Scientist: The starting design is a nanobody against a type II toxin-antitoxin system PemK/MazF family toxin from Actinocatenispora.

Target: MTIGVIPRVGQTVYLGAEASPQFRARPIQLLITSPPQPSTIDAAEHRAAAEARWLLLTGWELDPRGQRVLHRTVSARAAGISILPDRT

Nanobody, numbered sequentially rather than by an antibody scheme: QVQLAETGGGLVQPGGARTLSCAASESISSFNILGWYRQAPGKPRELVAEIRSDGKITYGDSLKGRFTISRDNAANTVNLQMNNLAPEDTALYYCNAFRIRRRLAFEYWGQGTQVTVSS

In silico complex, binder last:
């Protein structure tokens, strides 16, 4: 499990509370299908969040069996993304 | 530019109570998640409580029903009622606001208010 590294296309990531409060109650696994992008629109809004860098992640949400269930784009703290080892 | 300002900290006796308040420079209804975190010296920051826009509340694991989070839309504040305080609750308490706008996440922190429970 690798934390704080920018994920690449083809890697699967775990996103829980450390990645975003959005995933605290319902963590997800996401199979990355596009290169992650910076999640920055307005420098003034980022001033209050200066302690965290956010990324846009695009990929397939996986069910517990590893099957692709939903293609989506989400935001996650770079430091809170866990890159899962290759499996299945 | 979103600003969050915590008030209500200070010194309290064991078993005492205290209410923390967080005022926001924008309407608190504009955020998807509002919450309180705390950090004691030498420890990582931990969730105390959060309240989602749909009203769902999550409390940190170690709090055992002693703390209550609420929103006051008229005052534009997010409040934390703390009861039965103990020395282990001594920490810097931070207000946190989180919103998603067109898939982009925005997170804001206050500067914190110190709560000290005498031993």

How does it sit?

Colleague: Its CDR3 lies across target strand residues Trp54, Leu56, Thr73, Ser75 and Arg77 and reaches the helical Ile41 and Glu45. Binder Tyr37, Leu47 and Glu50 gather around Arg24 in a target loop. These structures, and the effect of every change, are computed rather than measured.

Scientist: What does I33T+F98Q+R103D do?

Colleague: Ile33 packs against target Pro21, Phe98 against Pro21 and Trp54, and Arg103 against Thr73, with a backbone hydrogen bond to Ser75. The variant scores far below the start. No reliable pose emerges, possibly because two hydrophobic contacts turn polar.

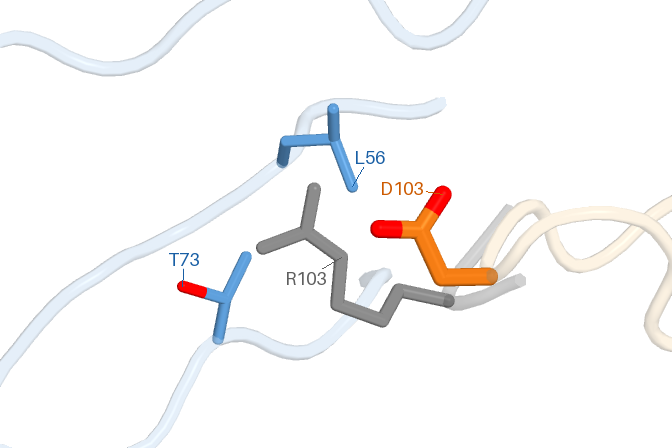
R103D near target Leu56 and Thr73 on the earlier pose, with the old side chain gray, the new orange and the target blue. In every panel, a dashed line is a polar contact in that particular model; the description keeps to bonds found in a majority of the models.

Scientist: And L104Q+Y108R?

Colleague: Leu104 rests on target Ser39, Ile41 and Leu56, while Tyr108 hydrogen-bonds to Glu45. The predicted effect is strongly negative, with no dependable placement. Glutamine may suit that greasy patch poorly.

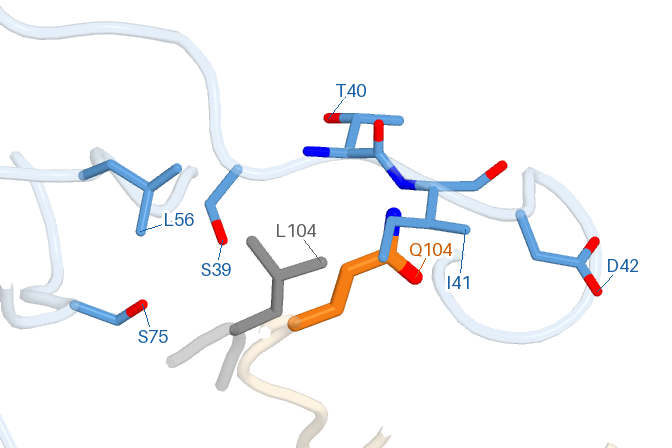
L104Q on the earlier pose, near target Ser39, Ile41 and Leu56.

Scientist: What about F98S+R103G?

Colleague: These shrink the side chains touching target Pro21, Trp54 and Thr73. The pair is expected to hurt badly. The pose is uncertain, but lost packing and a floppier loop are plausible causes.

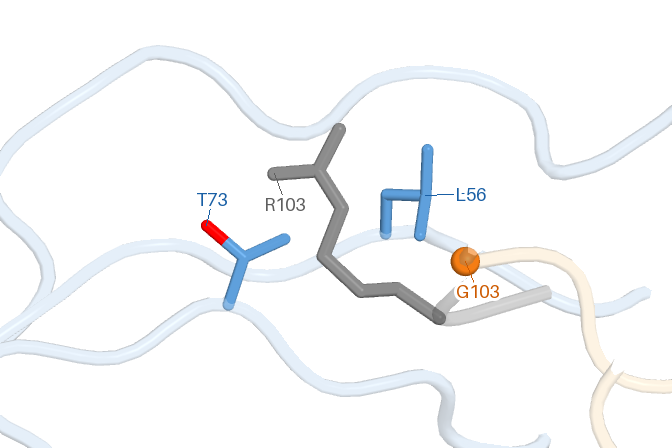
R103G on the earlier pose, beside target Leu56 and Thr73.

Scientist: How does T58Y+F106H+Y108R fare?

Colleague: Thr58 grazes target Arg24, and Phe106 and Tyr108 both lean on Glu45. The variant is predicted to be very damaging. Without a trustworthy pose, I can only suspect the changed packing along the target helix.

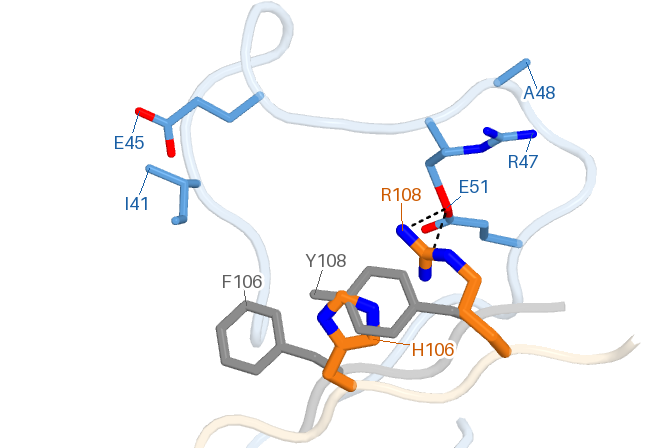
Y108R and F106H with target Ile41, Glu45 and Ala48.

Scientist: And F98Y+R103Y?

Colleague: Tyrosines replace the residues against target Pro21, Trp54 and Thr73. This scores far below the start, with no settled pose. There may be no room for a hydroxyl at 98, or for a ring at 103.

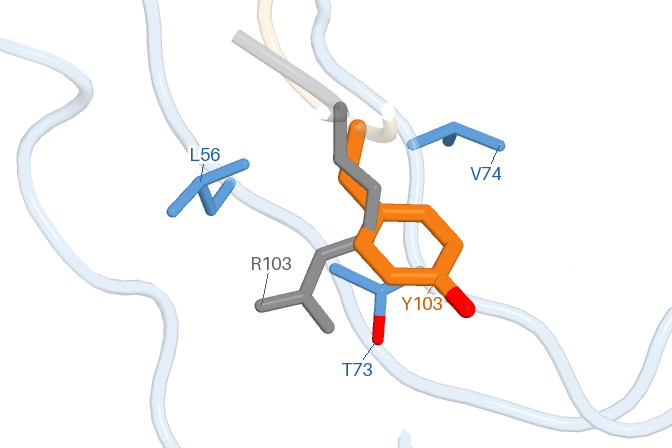
R103Y on the earlier pose, near target Leu56, Thr73 and Val74.

Scientist: What happens with K56S+R103N?

Colleague: Binder Lys56 brushes target Ala25, and Arg103 contacts Thr73 and Ser75. The pair is expected to help and becomes the parent sequence. Ser56 has no lasting contact, and Asn103 keeps both of arginine's. Binder Thr58 now packs on target Arg24, while binder Glu107 loses its packing on Trp54. That hardly explains the gain, though shedding two positive charges may suit this arginine-rich surface.

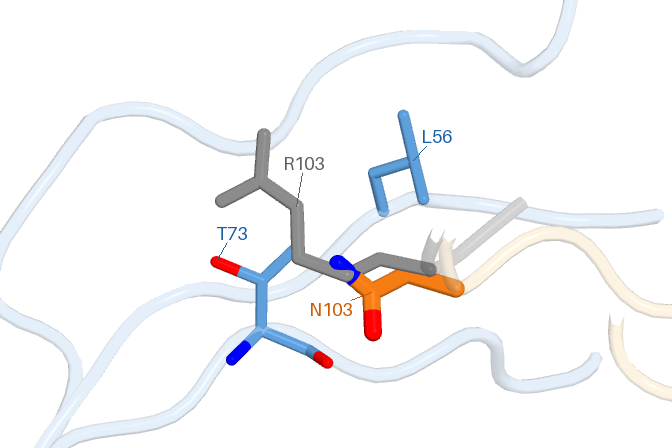
R103N beside target Leu56 and Thr73.

Scientist: From there, N103D+L104I+A105G?

Colleague: Asn103 touches target Thr73, Leu104 touches Ile41 and Leu56, and Ala105 touches Trp54. The backbones at 103 and 105 bond to Ser75. The variant is predicted to be advantageous, and all three replacements pass into the parent sequence.

Asp103 trades its old contacts for a hydrogen bond to target Gln22 and a salt bridge with Arg72. Ile104 covers Leu56, Thr73 and Val74, Gly105 keeps the Ser75 bond, and binder Glu107 regains Trp54. Charge pairing and a closer fit to the strand probably contribute, though no replacement earns sole credit. It also suggests that aspartate was not the main problem in I33T+F98Q+R103D.

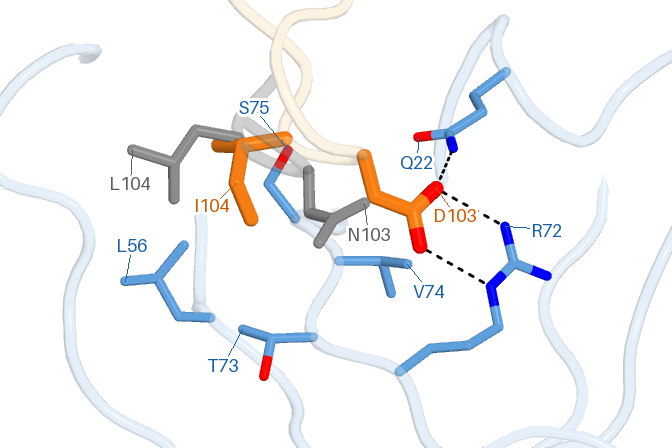
N103D and L104I with target Gln22, Leu56 and Arg72 to Ser75, the old binder laid onto the new pose.

Scientist: What about I100M+D103L+E107M?

Colleague: Ile100 packs on target Gln22, Asp103 pairs with Arg72, and Glu107 pairs with Arg77. The variant is expected to reduce affinity sharply. No convincing pose remains, perhaps because neutral side chains can form neither salt bridge.

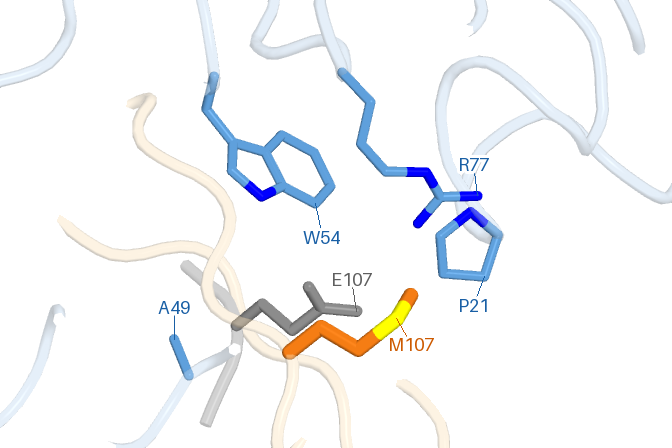
E107M with target Pro21, Trp54 and Arg77.

Scientist: And D103E+F106V+Y108R?

Colleague: Asp103 holds target Gln22 and Arg72, Phe106 now lies on Ile41, and Tyr108 on Glu45. This scores far below the parent sequence. Glu103 only packs on Thr73, Val106 skims Asp42 and Arg108 finds no steady partner, although binder Ile104 picks up Ile41. Charge alone seems insufficient: glutamate misses Arg72, and arginine does not pair with Glu45.

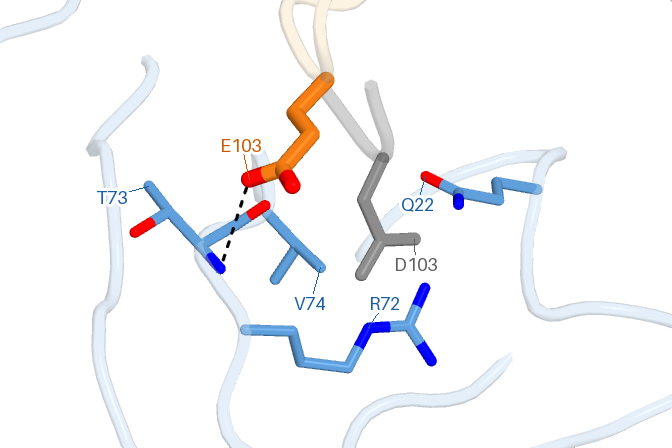
D103E with target Gln22, Arg72, Thr73 and Val74.

Scientist: How about E50W+I104W+Y108H?

Colleague: Glu50 forms a salt bridge with target Arg24, Ile104 sits on Leu56, Thr73 and Val74, and Tyr108 meets Glu45. The predicted effect is heavily negative, with no reliable pose. The tryptophans may crowd the interface, and one removes a charge pair.

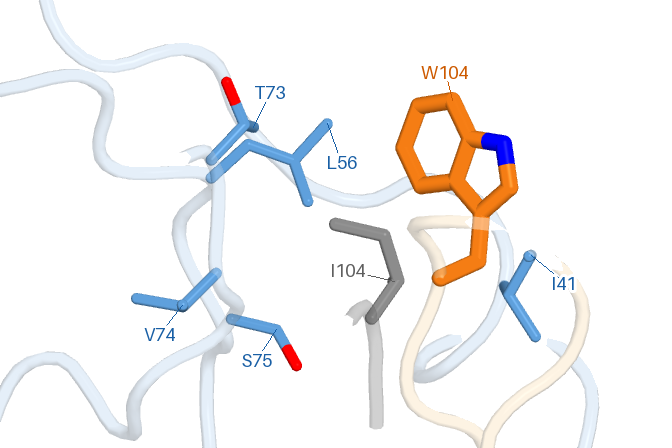
I104W on the earlier pose, among target Ile41, Leu56, Thr73 and Val74.

Scientist: What of E50D+F98K+D103E?

Colleague: The two acids pair with target Arg24 and Arg72, and Phe98 packs on Pro21, Gln22 and Trp54. The variant is expected to hurt greatly, and its placement is unresolved. Lysine puts charge into a largely hydrophobic spot, and the acids' altered reach may matter too.

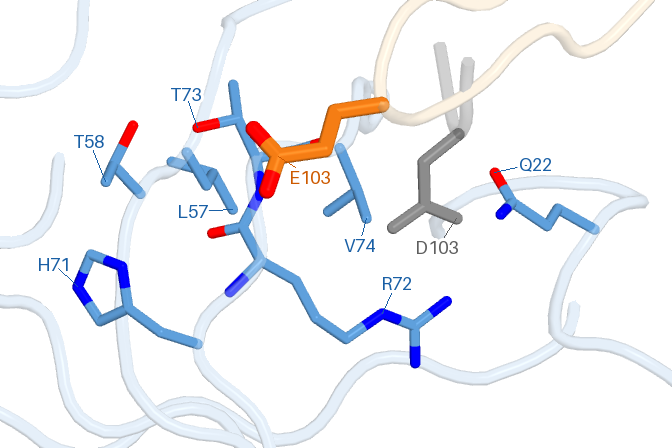
D103E on the earlier pose, near target Gln22, Arg72 and Thr73.

Scientist: And I104L+G105A+E107D?

Colleague: Ile104 covers target Leu56, Thr73 and Val74, Gly105 bonds to Ser75, and Glu107 touches Trp54 and Arg77. This is predicted to be highly damaging, with no dependable pose. Leucine and alanine were accommodated in the starting design, so the shorter acid at 107 is a suspect, though they might also fit poorly alongside Asp103.

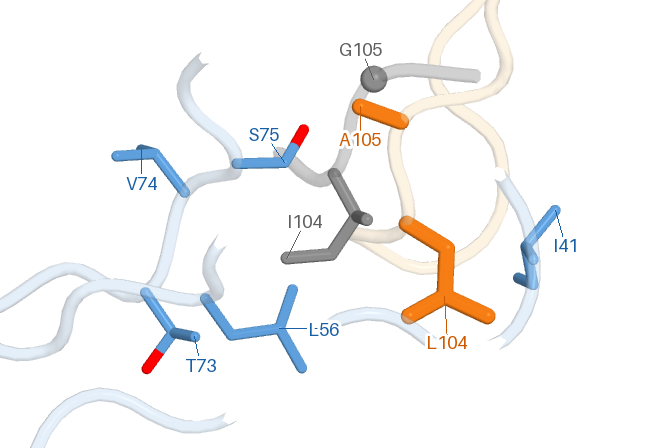
I104L and G105A on the earlier pose, near target Leu56, Val74 and Ser75.

Scientist: What does I33T+G105A+F106Y do?

Colleague: The old residues meet target Pro21, Ser75 and Ile41, respectively. The variant scores far below the parent sequence, and the pose shifts. Thr33 scarcely reaches Pro21, Ala105 adds Trp54 while keeping Ser75, and Tyr106 stays on Ile41. Binder Asp103 gains target Val74 and Ser75, but binder Ile104 loses Val74, and framework Tyr37 and Leu47 release Arg24. The weaker hold on the target loop may outweigh the gains.

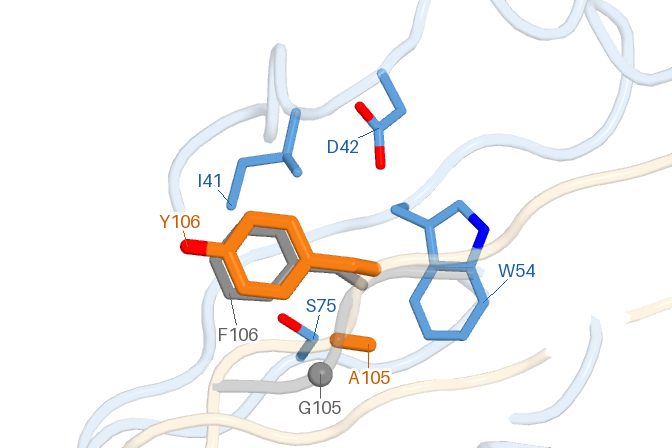
G105A and F106Y with target Ile41, Trp54 and Ser75.

Scientist: And T58S+F98V?

Colleague: Thr58 packs on target Arg24, and Phe98 on Pro21, Gln22 and Trp54. The pair is expected to reduce affinity markedly. The binder sits differently, and neither new residue keeps a stable contact. Valine is hydrophobic but probably too small to span the phenylalanine's site.

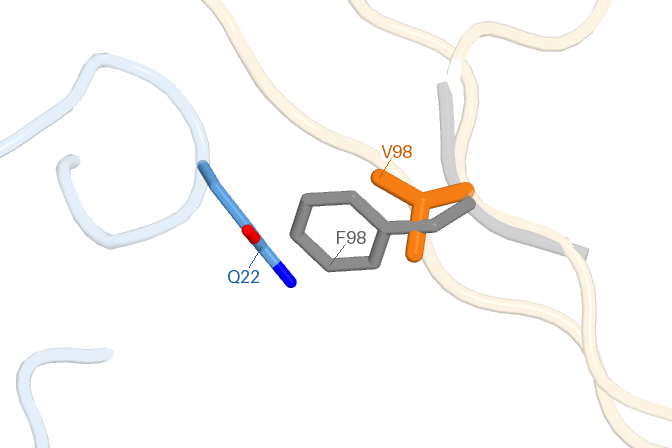
F98V near target Gln22, with the old binder laid onto the new pose.

Scientist: What about I33L+E50L+Y108F?

Colleague: Their partners are target Pro21, Arg24 and Glu45, respectively. The predicted effect is strongly negative, leaving no credible pose. Two replacements are conservative, so losing Glu50's salt bridge is the likeliest cause.

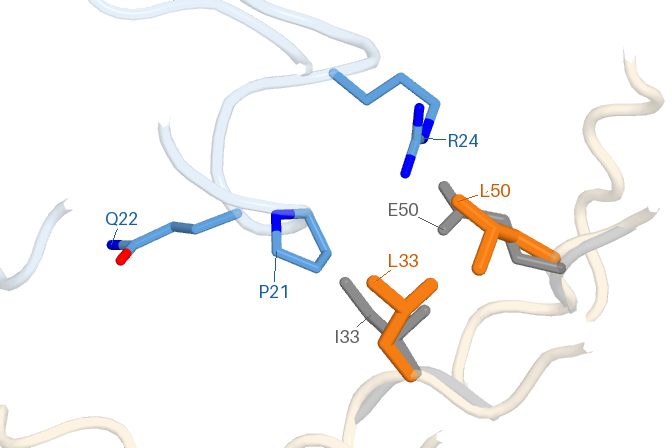
I33L and E50L on the earlier pose, beside target Pro21, Gln22 and Arg24.

Scientist: And I33V+E50R+G105L?

Colleague: Ile33 touches target Pro21, Glu50 pairs with Arg24, and Gly105 bonds to Ser75. The variant is predicted to be severely damaging. In a different pose, Val33 has no steady contact, Arg50 pairs with target Asp42, and Leu105 lies on His46. Repulsion from Arg24 and bulk against the strand could both displace the binder.

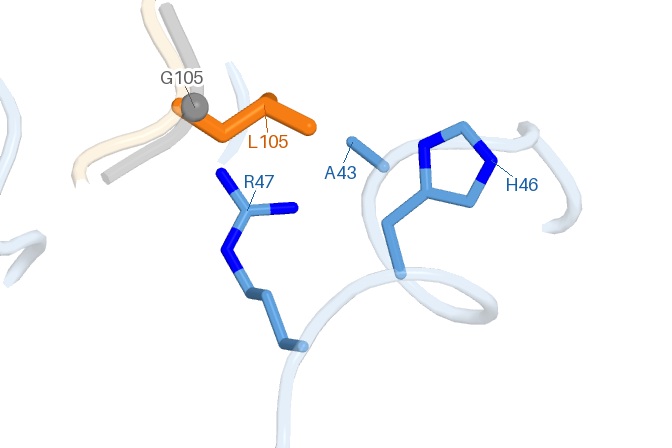
G105L near target Ala43, His46 and Arg47, with the old binder laid onto the new pose.

Scientist: Which design is best overall?

Colleague: The one carrying K56S+R103D+L104I+A105G. It scores far above the start, although its predicted interface is only moderately certain.

Its sequence is: QVQLAETGGGLVQPGGARTLSCAASESISSFNILGWYRQAPGKPRELVAEIRSDGSITYGDSLKGRFTISRDNAANTVNLQMNNLAPEDTALYYCNAFRIRRDIGFEYWGQGTQVTVSS

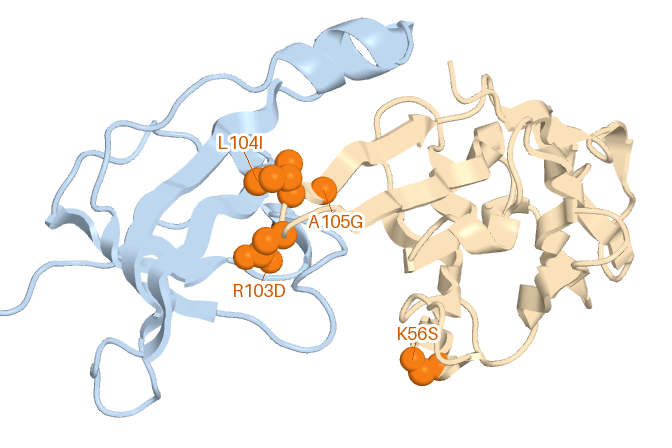
The final complex, with the target pale blue, the binder pale orange and the changed side chains as orange spheres.

Scientist: So what does this target want?

Colleague: The predictions favor acids facing its arginines: binder Glu50 for Arg24, Asp103 for Arg72 and Glu107 for Arg77. Binder Tyr37, Leu47 and Thr58 complete the hold on Arg24.

They also favor well-fitted hydrophobic side chains: binder Ile33 on target Pro21, Phe98 across Pro21, Gln22 and Trp54, Ile100 on Gln22, and Ile104 on Leu56, Thr73 and Val74. A small residue at 105, glycine in the best design, goes with the backbone bond to Ser75, while aromatic Phe106 and Tyr108 rest on the target helix at Ile41 and Glu45.

They disfavor removing or resizing the acids, replacing Phe98, adding bulk at 104 or 105, and putting arginine at 108. Every variant combines replacements, so each single-position preference remains an inference.